# Designing a minibinder against a Tessaracoccus DUF3052 protein

The target is a DUF3052 domain-containing protein from Tessaracoccus, possibly shown as a single domain.

Target sequence: MGLALGQVVQELGWDEDVDDALRDDIMDIIDAEMIEEPLEAVDVVVLWWRDEDGDVADGLVDAMTDLSGKGWIWLLTPKVGRPGFIDPASIAEGVTVAGLSLTSTANCADDWQATRVVRPKGARR

Starting binder, 93 residues: SNPLKGFRFSPEFRAEILRLAAHIAKFFGVSEDELKADVEAIMDDVEAEGPEVLPGRLFRYEAKYGSKVALYVAMLFKDMEDYYEKALAKAQQ

A model of the two together, with the target as the first chain:
Amino acid sequence: MGLALGQVVQELGWDEDVDDALRDDIMDIIDAEMIEEPLEAVDVVVLWWRDEDGDVADGLVDAMTDLSGKGWIWLLTPKVGRPGFIDPASIAEGVTVAGLSLTSTANCADDWQATRVVRPKGARR
Amino acid sequence: SNPLKGFRFSPEFRAEILRLAAHIAKFFGVSEDELKADVEAIMDDVEAEGPEVLPGRLFRYEAKYGSKVALYVAMLFKDMEDYYEKALAKAQQ
Repeated sequence: MGLALGQVVQELGWDEDVDDALRDDIMDIIDAEMIEEPLEAVDVVVLWWRDEDGDVADGLVDAMTDLSGKGWIWLLTPKVGRPGFIDPASIAEGVTVAGLSLTSTANCADDWQATRVVRPKGARR
Repeated sequence: SNPLKGFRFSPEFRAEILRLAAHIAKFFGVSEDELKADVEAIMDDVEAEGPEVLPGRLFRYEAKYGSKVALYVAMLFKDMEDYYEKALAKAQQ
């Protein structure tokens, strides 16, 4: 997931279905707790999102609120066959509507797909 | 080589992956029939050779359909890998 010691990570969309092992791994790597309500801009947002949470675009817009200009979003969505699975075309629509770009995926959890979402080139300041 | 000789995706999983491929094709304005056929061929290759074929095939999707389509097709490839890994884990019980 490209995380490192000393990064400031916000967590959004937490609910009882999150992957606790992944949360522990993230916090071990950055040597800190993830923050729900940051006082300053964050380097990365970890966003847990399910189909029932609403439009992907809305979640991504919320995730951008405290995101630094060089920061990115790790969008965590349920894998196919899991409760709350989101159609990839719906993810594509949400990313487009939010004015962002999906750049890569990562396999870091058993039930969650991780996708990296960034501001497009020329919009990142 | 495929460590699970005889591995097959269920008919239900195949149908779901092809439905999702059709939705990706509709969103990006590419041929549904072509993308579905290409995705089905990859599923056949995974059954025959295992999921290690997937990274090389993603390059072909990028060349044929562009990088945006390829990124969302890669999500389907992750679903295929996950399905295979669960079958492998179950076989090792």

The site on the target includes a helical stretch (P88, A89, I91, A92, E93, V95, T96), strands (L102 to T105, Q113, T115) and loops (among them K79, V80, F85 and D87). The binder meets it with helices 1 and 4.

Nothing here comes from measurement: every structure and every effect is predicted. Each mutant is built on the incumbent, the best design so far, and compared with it. Mutations are always in the binder, and target residues are marked as such.

## 1. R57Q

R57, in helix 3, has no steady contact with the target. Introduced into the starting design, R57Q produces a large loss in predicted binding. The mutant has no reliable placement on the target, which the contacts do not explain. The starting design remains the incumbent.

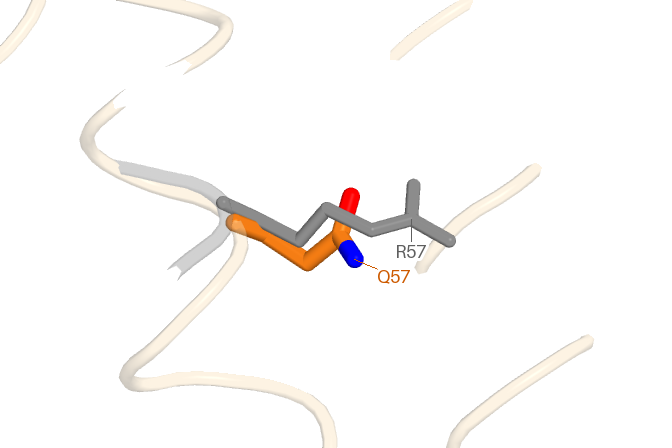
R57Q, with no target residue near enough to draw; close-ups show old side chains in gray, new ones in orange and target residues in blue. These views use one predicted model apiece and draw its polar contacts as dashes; the text counts only contacts that most of the models share.

## 2. R19H, L20A and Y72R

In helix 1, R19 forms a salt bridge with target D87, and L20 lies against target F85, D87 and P88. In helix 4, Y72 rests on target I91, A92 and L102.

This variant loses much of its predicted affinity and is dropped. No convincing complex emerges. Weakening a salt bridge, shortening a leucine and putting charge on a nonpolar patch could each be responsible.

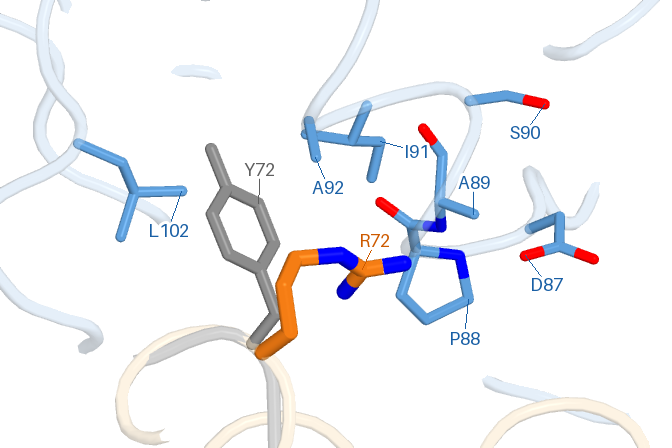
Y72R, laid onto the earlier design's pose, near target P88, I91, A92 and L102.

## 3. H23G

H23, in helix 1, presses against target D87 and hydrogen-bonds to it. Modeling suggests that, upon H23G, the binder gains a great deal of affinity. This mutant becomes the incumbent.

G23 only grazes target A89. Elsewhere, Y72 now reaches target P88, while E16 comes near the like-charged target D87. Glycine usually destabilizes a helix, so the gain may come from removing bulk and letting the binder settle better. A hydrogen bond is not always worth the space its side chain takes.

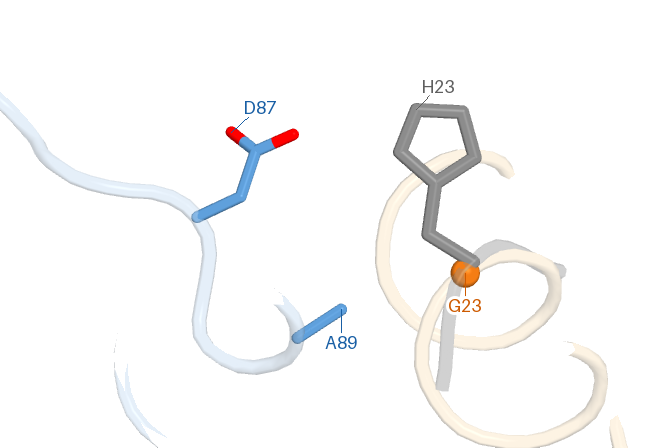
H23G beside target D87 and A89.

## 4. M75F

M75, in helix 4, now touches target P88, Q113 and T115. From what the model says, M75F likely diminishes binding sharply, and it is not kept.

F75 retains those neighbors and adds target I91, L102 and T105, so lost contacts cannot explain the result. A rigid ring may fit poorly where flexible methionine can adapt.

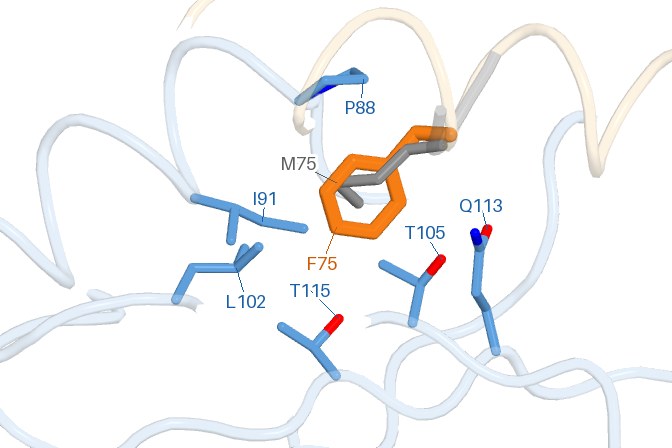
M75F among target P88, I91, L102, T105, Q113 and T115.

## 5. F27L

F27, in helix 1, covers target A92 and E93. Introduced into the incumbent, F27L causes a large drop in predicted binding and is discarded.

The binder's position becomes uncertain. Leucine is also hydrophobic, so the broad, flat face of the ring is probably what suits this part of the target helix.

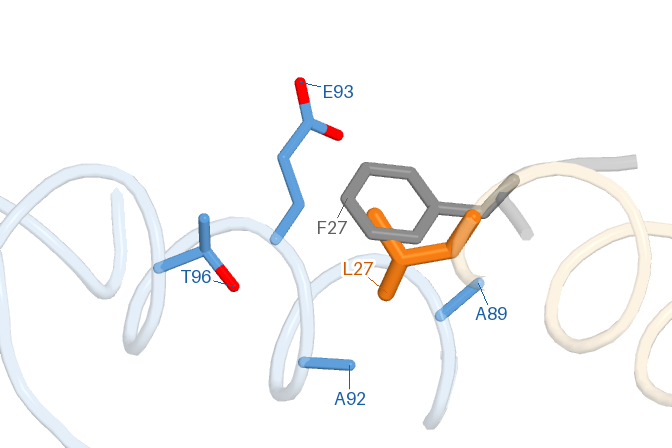
F27L near target A89, A92, E93 and T96.

## 6. F27Y

Here the same ring over target A92 and E93 acquires a hydroxyl. The F27Y variant roughly keeps its predicted affinity, and the incumbent stays.

Y27 preserves the packing and hydrogen-bonds to target T96. That bond may simply replace bonds to water, leaving little net benefit.

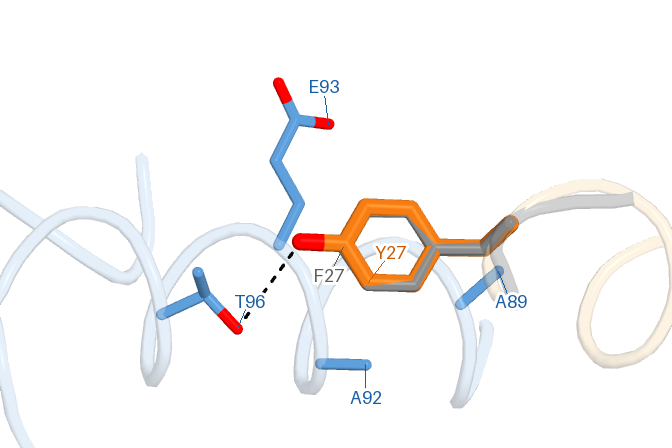
F27Y near target A92, E93 and T96.

## 7. F27E, M75I and E81I

F27 lies on target A92 and E93, and M75 on target P88, Q113 and T115. E81, in helix 4, makes no lasting target contact. Modeling suggests that the binder loses much of its affinity with these mutations, and they are set aside.

No dependable binding arrangement is found. Both contacting helices change at once, so the loss cannot be assigned to one mutation.

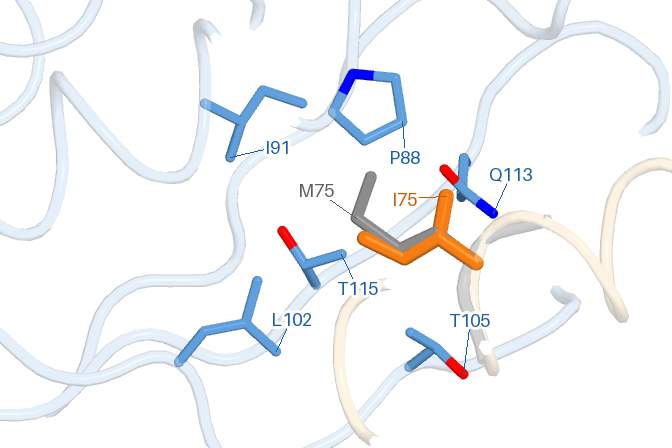
M75I, laid onto the earlier design's pose, near target P88, Q113 and T115.

## 8. L20T

L20 sits against target F85, D87 and P88. According to the model, L20T likely weakens binding greatly, so leucine stays.

The mutant cannot be placed with confidence. Threonine is shorter, more polar and less favorable in a helix, and it probably covers the target's phenylalanine and proline poorly.

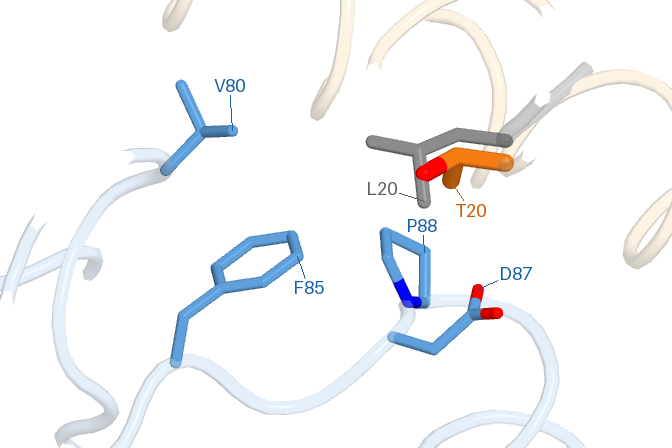
L20T near target V80, F85, D87 and P88.

## 9. F27E

The ring that contacts target A92 and E93 is replaced by an acid, this time alone. In the incumbent, F27E produces a clear loss in predicted binding and is not adopted.

E27 still touches target E93, bringing like charges together, and loses target A92. Repulsion and the missing ring both plausibly contribute, although the contacts do not explain why leucine fares worse still. The loss is also milder than in mutant 7, suggesting that M75I or E81I adds harm there.

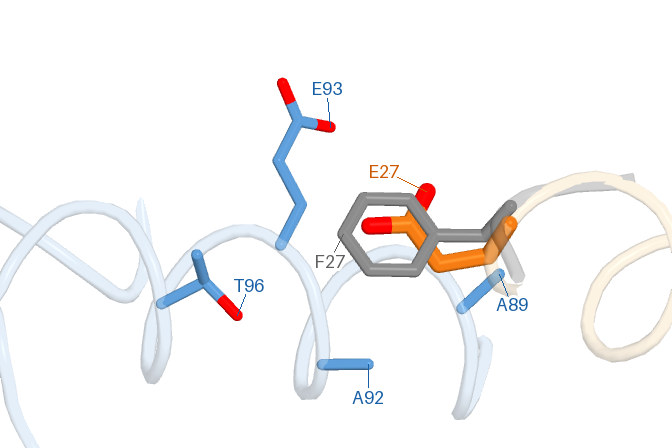
F27E near target A92, E93 and T96.

## 10. F28E

F28, in helix 1, leans on target A92. The F28E variant loses heavily in predicted affinity and is rejected.

There is no well-defined complex to inspect. A carboxylate is a poor partner for alanine's methyl group, and the ring may also support the binder's own fold.

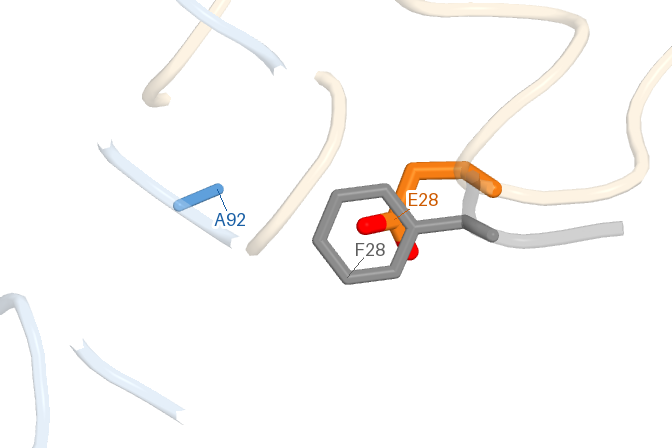
F28E beside target A92.

## 11. G23V, L71Y and M75Q

G23 brushes target A89. In helix 4, L71 contacts target L102 and T103, and M75 contacts target P88, Q113 and T115. Modeling suggests a steep fall in affinity upon these mutations, and the incumbent is unchanged.

The binder finds no reliable position. Renewed bulk at 23, a larger residue at 71 and a polar amide at 75 are all possible causes.

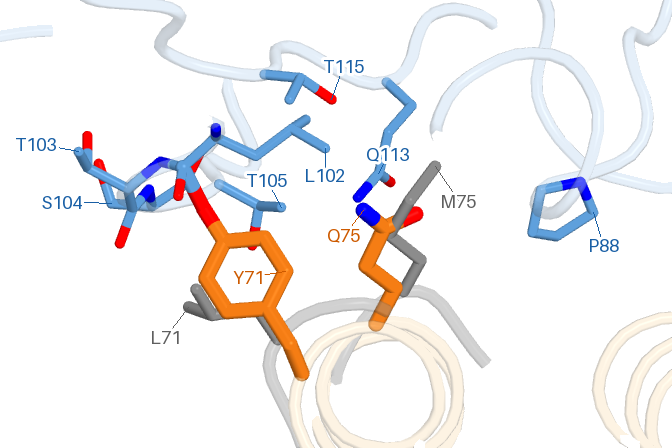
M75Q and L71Y near target P88, L102, T103, Q113 and T115.

## 12. L20I, F28L and D82E

L20 meets target F85, D87 and P88, and F28 meets target A92. D82, in helix 4, lies against target K79 and forms a salt bridge with it. From what the model says, this combination likely reduces binding severely, and it is dropped.

The binder's placement is unresolved. Each mutation preserves chemical class but alters shape or reach, which suggests that fit matters at one or more of these positions.

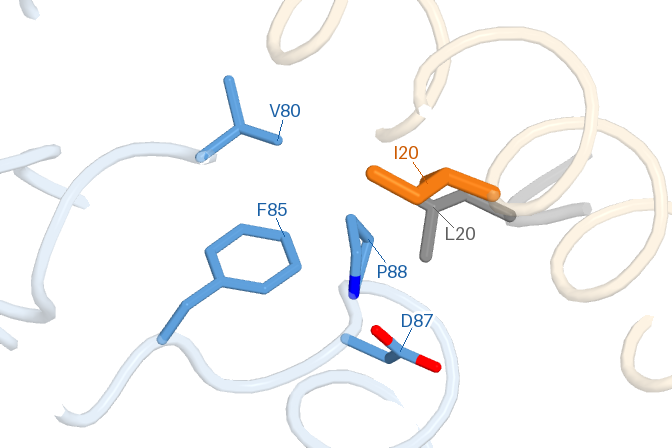
L20I near target V80, F85, D87 and P88.

## 13. D79N

The binder's D79, in helix 4, rests against target V80. Introduced into the incumbent, D79N produces essentially no net change in predicted binding and is not carried forward.

N79 keeps that contact and hydrogen-bonds to target Q113 and the backbone of target V80, which binder F13 now touches too. The negative charge therefore seems dispensable, and extra hydrogen bonds again bring no evident gain.

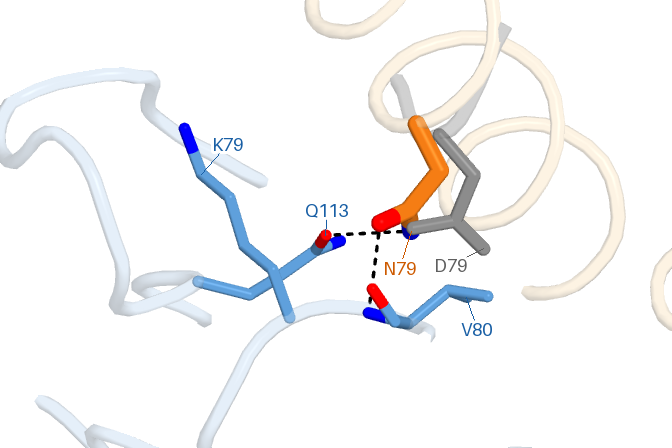
D79N near target K79, V80 and Q113.

## 14. Y72Q, M75K and K78R

Y72 spans target P88, I91, A92 and L102, and M75 touches target P88, Q113 and T115. K78, also in helix 4, skims target T105 and Q113. This variant loses a great deal of predicted affinity and is discarded.

No trustworthy complex is obtained. Polar and charged groups at 72 and 75 probably suit the nonpolar patch badly, though no mutation is isolated.

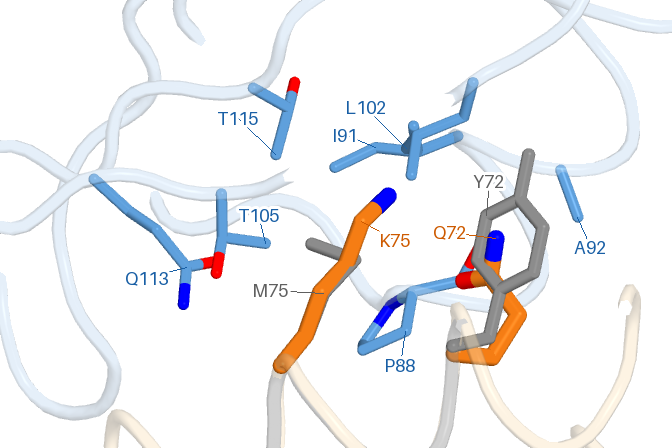
M75K and Y72Q, laid onto the earlier design's pose, near target P88, I91, A92, L102 and Q113.

## 15. F28Y, Y72I and D79N

F28 contacts target A92, Y72 covers target P88, I91, A92 and L102, and D79 touches target V80. Modeling suggests that these mutations cost the binder much of its affinity, so the incumbent stands.

Y28 scarcely reaches target A92. I72 keeps target P88 and A92 but loses I91 and L102, while N79 still touches target V80. Since D79N alone is about neutral, the thinner packing at 28, 72 or both is the likelier cause.

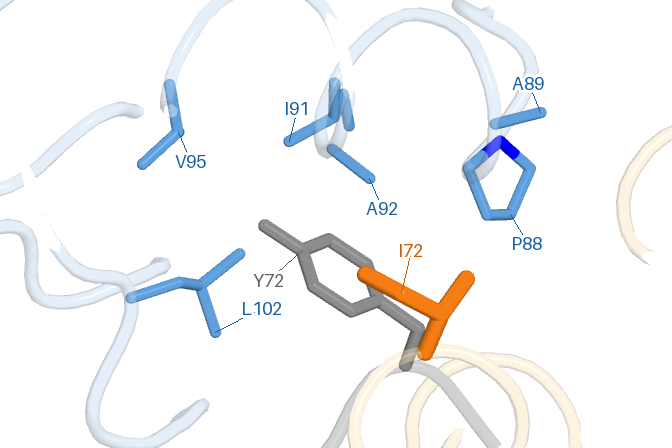
Y72I near target P88, I91, A92 and L102.

## 16. I42V, R57Q and K78N

I42, in helix 2, and R57 have no steady target contacts, and K78 only skims target T105 and Q113. From what the model says, these mutations likely enhance binding by a clear margin. All are carried into the new incumbent.

V42 and Q57 still make no steady contact, while N78 hydrogen-bonds to target T105 and Q113. A short amide may meet these polar residues better than a long, mobile lysine, but the credit belongs to the set. R57Q alone is strongly unfavorable in the starting design, so its effect may depend on the surrounding sequence.

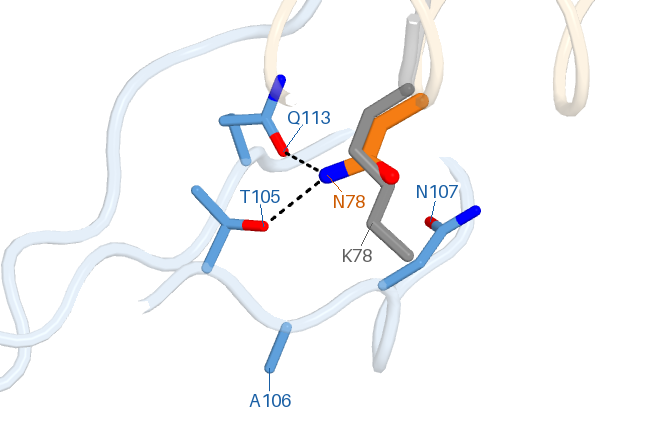
K78N near target T105, N107 and Q113.

## The resulting design

The best design overall is mutant 16, carrying H23G, I42V, R57Q and K78N. Its predicted binding is far better than the starting design's, and its interface is modeled with confidence.

Final binder: SNPLKGFRFSPEFRAEILRLAAGIAKFFGVSEDELKADVEAVMDDVEAEGPEVLPGQLFRYEAKYGSKVALYVAMLFNDMEDYYEKALAKAQQ

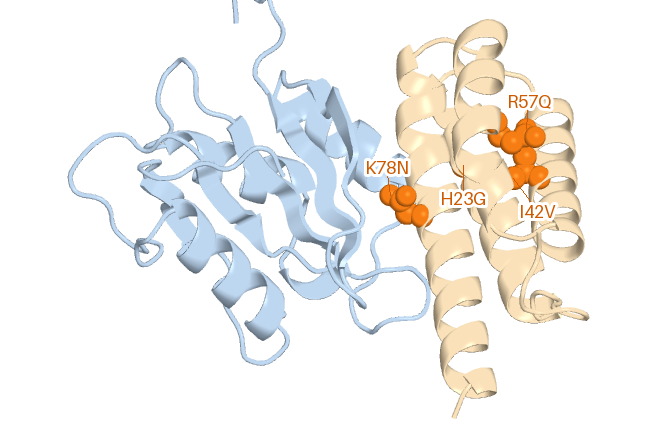
The final complex, with the target in pale blue, the binder in pale orange and side chains that differ from the start as orange spheres.

## What this target wants from a binder

The predictions favor close nonpolar packing around target P88, I91, A92 and L102. On binder helix 1, this means leucine at 20, phenylalanine or tyrosine at 27, phenylalanine at 28, and glycine over histidine at 23. I24 also contacts target P88 but is untested. On helix 4, flexible methionine is preferred to phenylalanine at 75. L71 and Y72 look worth keeping, although they are changed only in combinations.

Polar contacts surround this core. R19 and D82 pair with target D87 and K79, and N78 bonds to target T105 and Q113, though none is tested alone. Binder position 79 accepts aspartate or asparagine.

The predictions argue against acids at 27 or 28, a smaller polar residue at 20, leucine at 27 and a bulky ring at 75. They favor a well-fitting shape over simply adding contacts or hydrogen bonds.